# Tuning a minibinder against a Microbulbifer serpin domain

The binder covered a surface where one face of a helix sits beside strands and loops, mixing hydrophobic side chains with polar and basic ones. That surface belongs to a serpin domain-containing protein from Microbulbifer, and the sequence here may be just one domain of it.

Target: MKYRKAEIERLNLSVRWLNSKHAKNAYDFAAKYSATDFYGLNSEVVESIFKLEIESDSIADAWLKSNFNTVGTVQGVFSENEVFILATNIFLDAWQDIFTPTKDDAMVLHNNSNTVLFYSHEHVLEIGQRKV

Starting minibinder, 63 residues: MTKAKKIVLEAVKEGVKKSDDPYMVAAGYLIASGIALKASEEEFNDIYDFLDDLYEEAKKKLN

Structure prediction before any mutation:
């Protein structure tokens, strides 16, 4: 069940994958901010949630770039065994290639802010700020 | 302790102070991700193993 890793590595991005032990713990953290079954953002612990159903990839791309600080890294979480680290600017340039509609649900956490993003297989983005 | 581990430890301490949630130790994972592009694979895994130990300890203290 590692096809996402193989697909993402074909993009030649400077990505780092957590081993399974580390990924599990990163998932446990990310899951605190998810709604039921690791799907969507939990409004009790994430504030200012905005949902965008992606009808125009260029509009969604521009919006996402305007809502993220480009400094630092993101931690992308697909599952307990599939967690990646990527420079924020590279993620913002490549997110449409990283996430596959109809297949992927993923949470993305920024290392240097409270910004959290959820991408759903229904081609929907949710963005919010973690309550700390 | 290496410089990388010290930076991560300080982030963990700050996270735990700001929230009574033991999972705020995982703020160290986010900080470690910022270090990832400068560390070898072995050093990165060593930092994450250090964080795993802190995370397990934090979970025990609040349960």
């Amino acid at each position: 069940m590692k096809y996402r890793k193989a697909e993402i590595e074909r993009l030649n991005l400077s990505v780092r994958w957590l081993n399974s032990k580390h990924a599990k713990n990163a998932y446990d953290f990310a899951a605190k901010y998810s709604a039921t079954d690791f799907y969507g953002l939990n409004s009790e612990v994430v504030e200012s949630i905005f949902k965008l159903e992606i009808e125009s990839d260029s509009i969604a791309d521009a919006w996402l770039k305007s809502n993220f600080n480009t400094v630092g890294t993101v931690q992308g979480v697909f599952s307990e065994n599939e967690v990646f680290i990527l420079a924020t600017n590279i993620f913002l340039d490549a997110w449409q290639d990283i996430f596959t509609p109809t297949k992927d649900d993923a949470m993305v956490l920024h290392n240097n802010s409270n910004t959290v993003l959820f991408y759903s297989h229904e081609h929907v983005l949710e963005i919010g700020q973690r309550k700390v | 302790m290496t410089k990388a581990k010290k930076i991560v430890l300080e982030a963990v301490k700050e996270g735990v102070k700001k929230s009574d949630d033991p999972y705020m130790v995982a703020a160290g994972y986010l900080i470690a991700s910022g270090i990832a592009l400068k560390a070898s694979e072995e050093e990165f895994n060593d930092i994450y193993d250090f964080l795993d130990d802190l995370y397990e300890e934090a979970k025990k203290k609040l349960n």

All structures and outcomes here were computed, not measured. The binder docked mainly through helices 2 and 3. Each mutant was built on and compared with the best design so far, called the template. Mutations are always in the binder, and target residues are marked as such.

## 1. L30->S

L30->S left predicted affinity about the same. In helix 2, leucine had rested against target F29, Q75, L109 and N111, while serine reached only N111. The contacts do not explain why that loss cost so little. The template was kept.

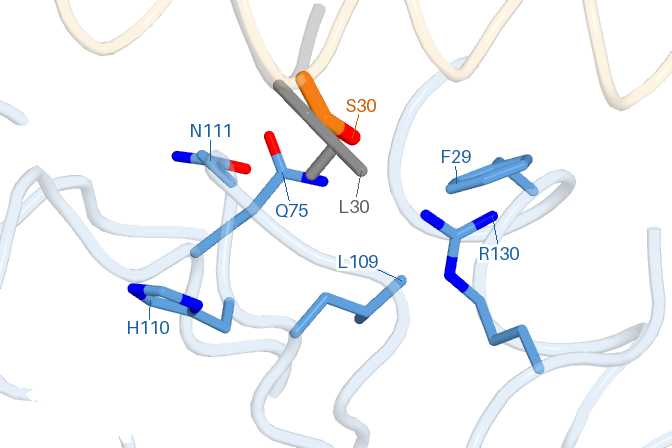
L30->S beside target F29, Q75, L109 and N111, with the old side chain gray, the new one orange and target residues blue. In every panel, a dashed line is a polar contact in that particular model; the text goes by what most predictions agree on, which may be fewer bonds.

## 2. A39->D

The predicted effect of A39->D was neutral, and it was not adopted. This loop residue hydrogen-bonded to target R16 through the backbone, which either side chain allowed. The added charge formed no salt bridge.

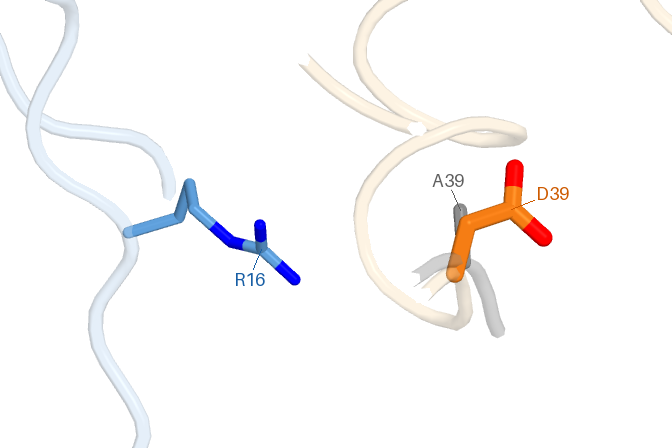
A39->D beside target R16.

## 3. A32->V

A32->V was expected to enhance affinity and became the template. Neither residue at this helix 2 position made steady contact with the target. Elsewhere, binder A27, Y29 and L30 gained contacts with target F29, A26 and H110, respectively, while binder N45 stopped packing against target H22. Valine may have helped indirectly by adjusting how the helix sat.

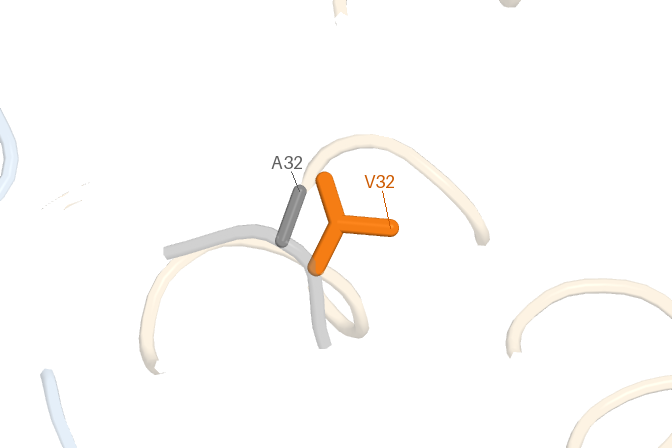
A32->V, with no target residue near enough to draw.

## 4. F44->L

With F44->L, predicted affinity was much lower. The helix 3 phenylalanine had lain against target R16 and W17, but leucine kept only R16. Binder Y55 also lost a hydrogen bond to target D28. Despite some new contacts elsewhere, the broad ring apparently suited this target loop better.

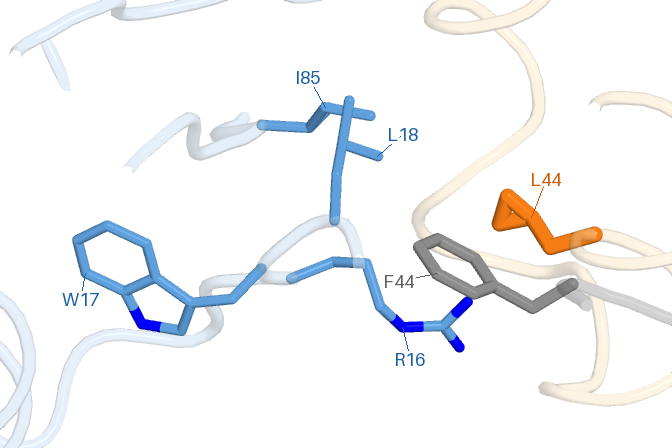
F44->L near target R16, W17, L18 and I85.

## 5. L30->S

Repeated on the V32 template, L30->S was strongly disfavored by the calculation. Leucine had touched target L109, H110 and N111, and the mutant could not be placed reliably. Since the same mutation was neutral earlier, its effect seemed to depend on the surrounding sequence.

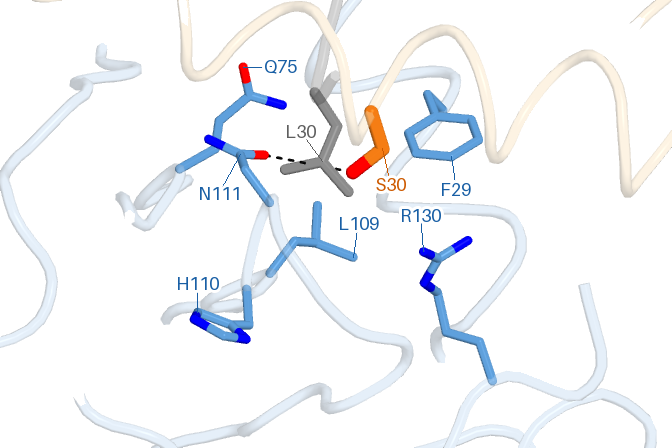
L30->S near target L109, H110 and N111.

## 6. Y23->F/L30->R/L37->Q

The Y23->F/L30->R/L37->Q mutant was predicted to bind far more weakly, and gave no dependable complex. Along helix 2, it removed the hydroxyl that bonded to target Y33, put a charge near target L109, and replaced a leucine covering target I85, L86 and A87 with a polar residue. Any of these could have contributed.

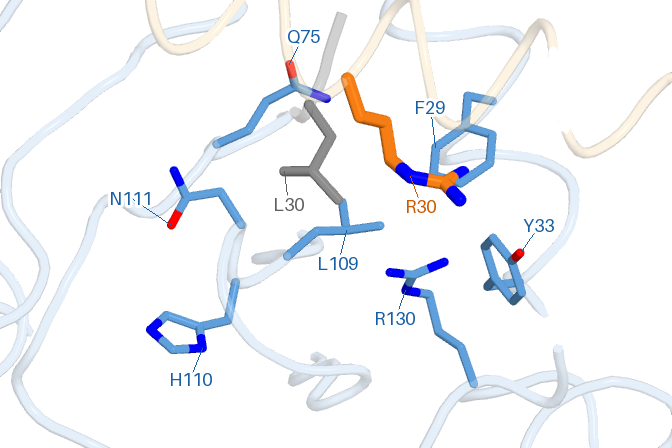
L30->R overlaid on the earlier pose, near target F29, L109, H110 and N111.

## 7. L30->H/F44->L/Y48->H

L30->H/F44->L/Y48->H had a large negative predicted effect, leaving the binding mode uncertain. Besides changing positions 30 and 44, it shortened the helix 3 aromatic that lay against target L18 and H22. F44->L had already fared badly alone, so the histidines' share was unclear.

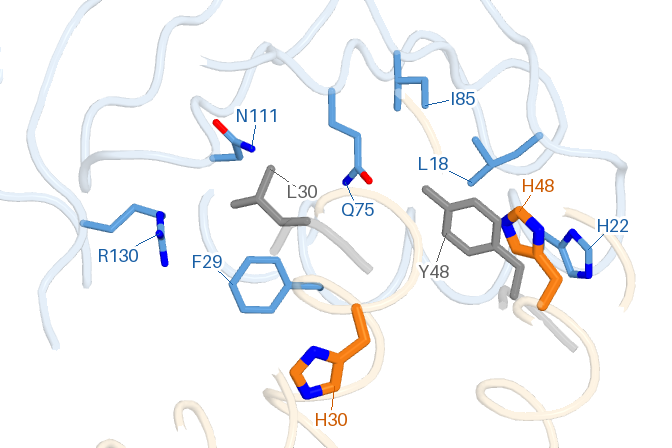
L30->H and Y48->H overlaid on the earlier pose, near target L18, H22, F29 and Q75.

## 8. L30->S/I31->K/D52->N

The calculation favored L30->S/I31->K/D52->N, and all three mutations entered the template. Serine sat against target Q75, giving up leucine's contacts with target L109, H110 and N111. Position 31 only grazed target N111 before and after.

In helix 3, N52 kept aspartate's packing against target K21 and its hydrogen bond to target N25. Its salt bridge to that lysine disappeared, but binder D49 formed one instead. Binder L37 also gained a backbone hydrogen bond to target R16. No single mutation can be credited.

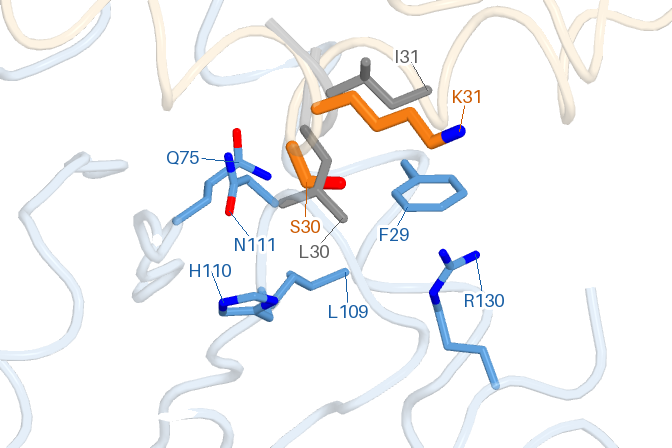
L30->S and I31->K near target Q75, L109, H110 and N111.

## 9. A26->S

A26->S was expected to reduce affinity sharply. This helix 2 alanine had nestled against target F29, and with serine no convincing pose emerged. A hydroxyl beside that ring may have paid a desolvation cost.

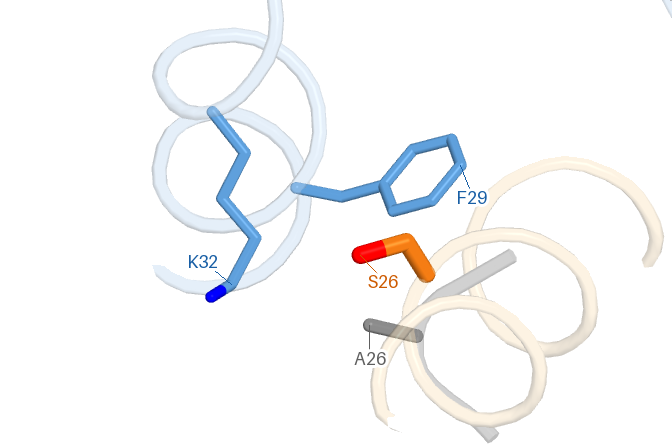
A26->S overlaid on the earlier pose, beside target F29 and K32.

## 10. N52->E

Predicted affinity was far lower for N52->E. Glutamate kept the hydrogen bond to target N25 and restored a salt bridge to target K21. However, binder Y29 lost its hydrogen bond and packing with target N25, and binder A27 lost target F29. Aspartate had been accommodated here earlier, so the extra length may have mattered more than the charge.

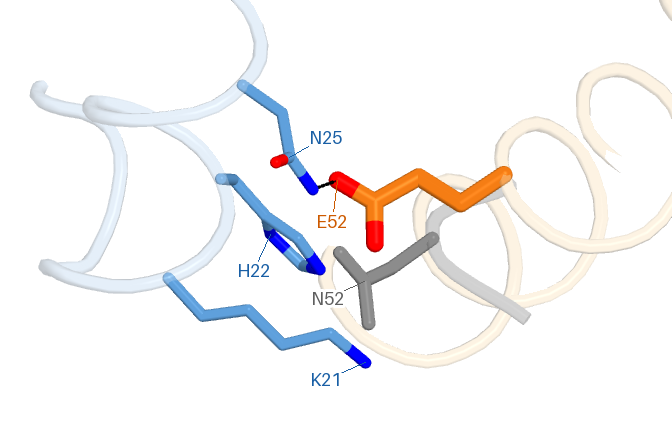
N52->E beside target K21, H22 and N25.

## 11. Y23->V

The Y23->V mutant was predicted to bind more tightly and took over as the template. Tyrosine had contacted target F29, K32 and Y33, hydrogen-bonding to the last. Valine settled against target D28 and F29, and binder M24 gained contact with that phenylalanine as binder A26 lost it. A compact, branched side chain perhaps let the start of helix 2 fit better.

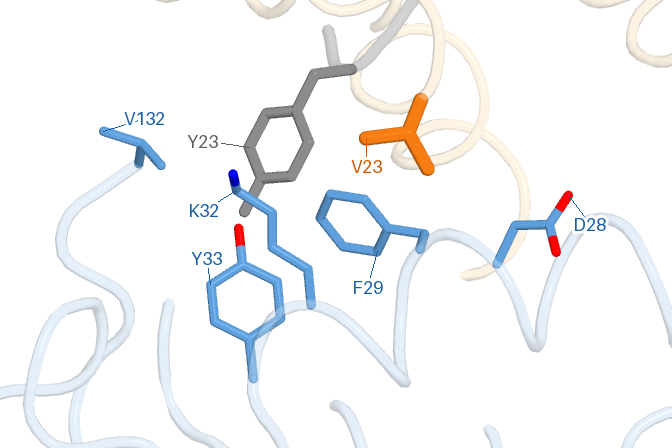
Y23->V near target D28, F29, K32 and Y33.

## 12. S19->E/A27->I/Y48->F

S19->E/A27->I/Y48->F was heavily disfavored by the calculation, with no trustworthy placement. Binder S19, in a loop, had no stable target contact, whereas A27 touched target F29 and Y48 touched target L18 and H22. Isoleucine might have crowded the interface, but this mutant could not separate the three effects.

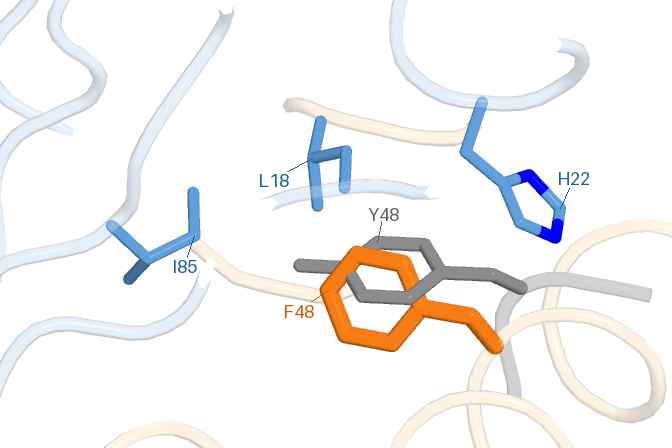
Y48->F from the triple mutant, near target L18, H22 and I85.

## 13. Y48->F

Alone, Y48->F also gave much lower predicted affinity and no reliable pose, so it could have accounted for the previous result. Tyrosine had leaned on target L18 and H22, with a backbone hydrogen bond to the latter. Phenylalanine lacks only the hydroxyl, suggesting that this group mattered.

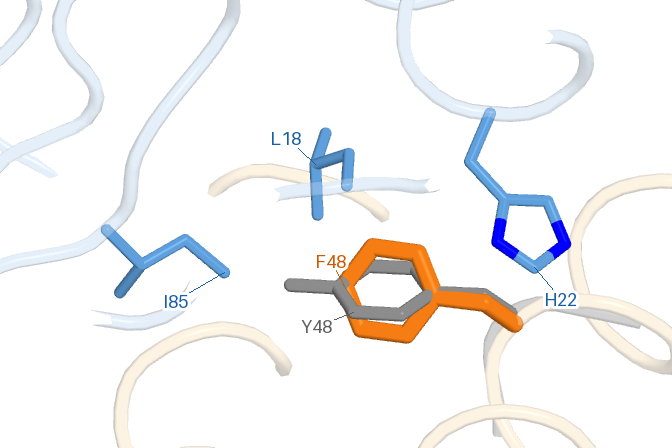
Y48->F beside target L18, H22 and I85.

## 14. G34->L

The predicted effect of G34->L was strongly negative. The helix 2 glycine had made a backbone hydrogen bond to target T73, and the mutant could not be docked with confidence. Such a close approach probably left no room for leucine.

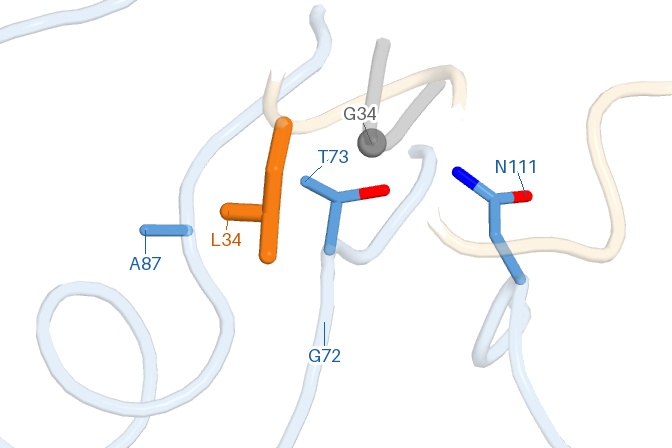
G34->L near target G72, T73, A87 and N111.

## 15. E41->K

E41->K was expected to reduce affinity. The helix 3 glutamate had formed a salt bridge with target R16, which lysine hardly touched, consistent with repulsion between like charges. Binder M24 also lost contact with target V132.

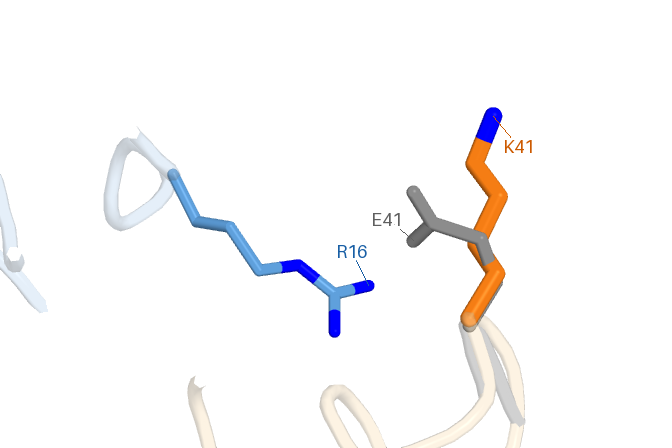
E41->K beside target R16.

## 16. A26->S

On the V23 template, the A26->S mutant was again predicted to bind far more weakly. Both alanine and serine only brushed target F29, but binder M24 and A27 lost their packing against it, and V23 left target D28. The hydroxyl may have unsettled its neighbors.

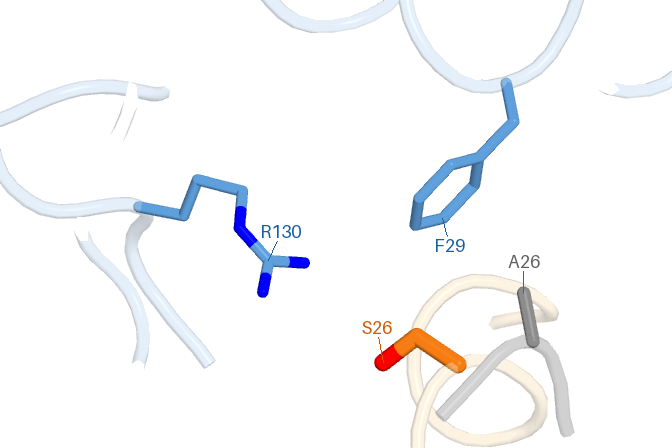
A26->S near target F29 and R130, with the old binder overlaid on the new pose.

## 17. S33->L

S33->L lowered predicted affinity greatly, and no credible complex remained. The helix 2 serine had hydrogen-bonded to target T73 while touching target I85. Leucine has no hydroxyl and was probably too bulky as well.

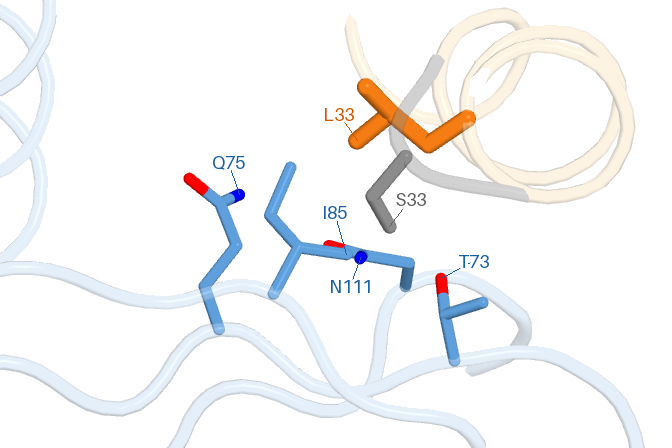
S33->L near target T73, Q75, I85 and N111.

## 18. V23->Q/S33->D/A36->E

The calculation strongly disfavored V23->Q/S33->D/A36->E, and the binder shifted. Q23 left target D28 and F29 for target N25 and the backbone of target H22. D33 had no lasting contact, and E36 lost alanine's backbone hydrogen bond to target R16. These larger polar residues in helix 2 apparently fitted poorly as a set.

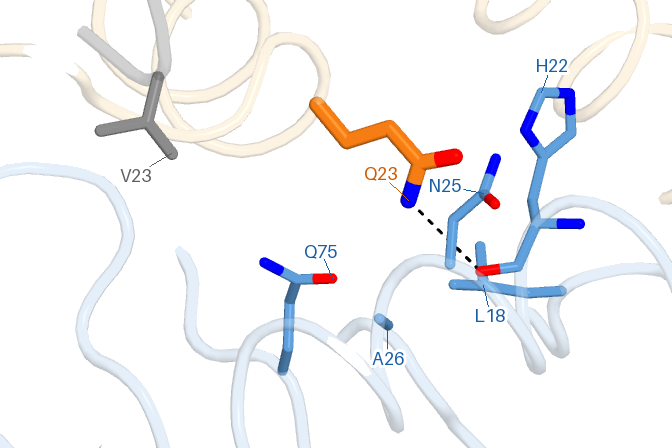
V23->Q near target H22 and N25, with the old binder overlaid on the new pose.

## 19. V23->A

V23->A was expected to reduce affinity greatly. Alanine touched target K32 instead of target D28 and F29, and was presumably too small to fill valine's place.

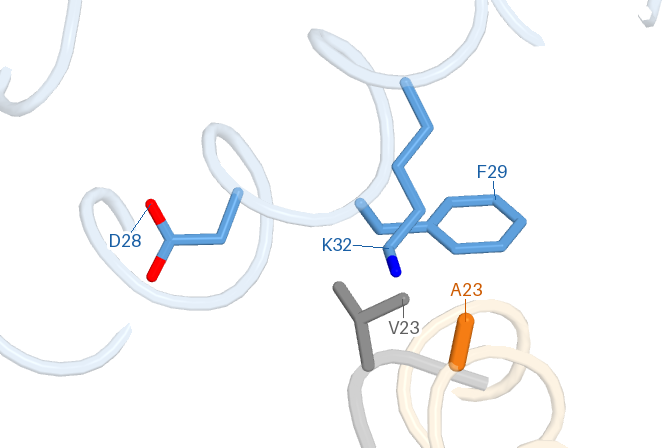
V23->A beside target D28, F29 and K32.

## The final design and what the target favors

Mutant 11 was the best overall, carrying Y23->V/L30->S/I31->K/A32->V/D52->N. Its interface was modelled with confidence, and its predicted affinity was much higher than the starting design's.

Final sequence: MTKAKKIVLEAVKEGVKKSDDPVMVAAGYSKVSGIALKASEEEFNDIYDFLNDLYEEAKKKLN

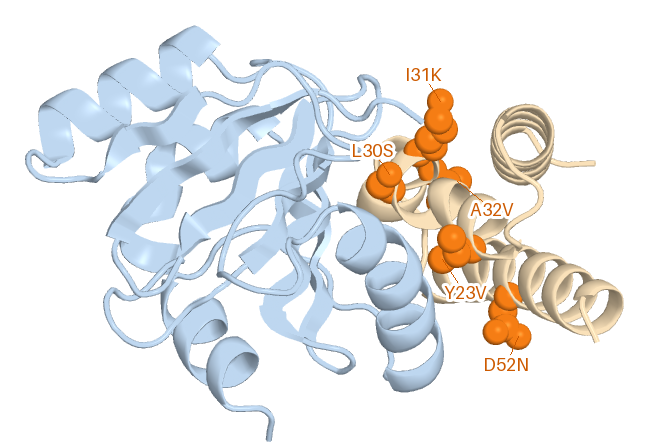
The final complex, with the target pale blue, the binder pale orange and side chains that differ from the start as orange spheres.

Around target F29, the predictions favored nonpolar packing from binder V23, M24 and A27. Valine beat both tyrosine and alanine at 23, and serine at 26 was disfavored twice. Against the target strands, they favored small residues at binder S33 and G34, both bonded to target T73, with L37 covering the hydrophobic patch alongside.

Target R16 was held by backbone hydrogen bonds from binder A36 and A39, and here the predictions preferred glutamate to lysine at 41 and phenylalanine to leucine at 44. Along the target helix, they favored tyrosine at binder position 48 and asparagine over glutamate at 52, with binder Y29, D49 and Y55 adding polar contacts that were never varied.

Valine at binder position 32 was favored without steady target contact, while serine at 30 depended on context and is best kept with K31 and N52. Above all, the predictions favor avoiding bulk at binder positions 33 and 34, a hydroxyl at 26, a positive charge at 41, and the loss of either the ring at 44 or the hydroxyl at 48.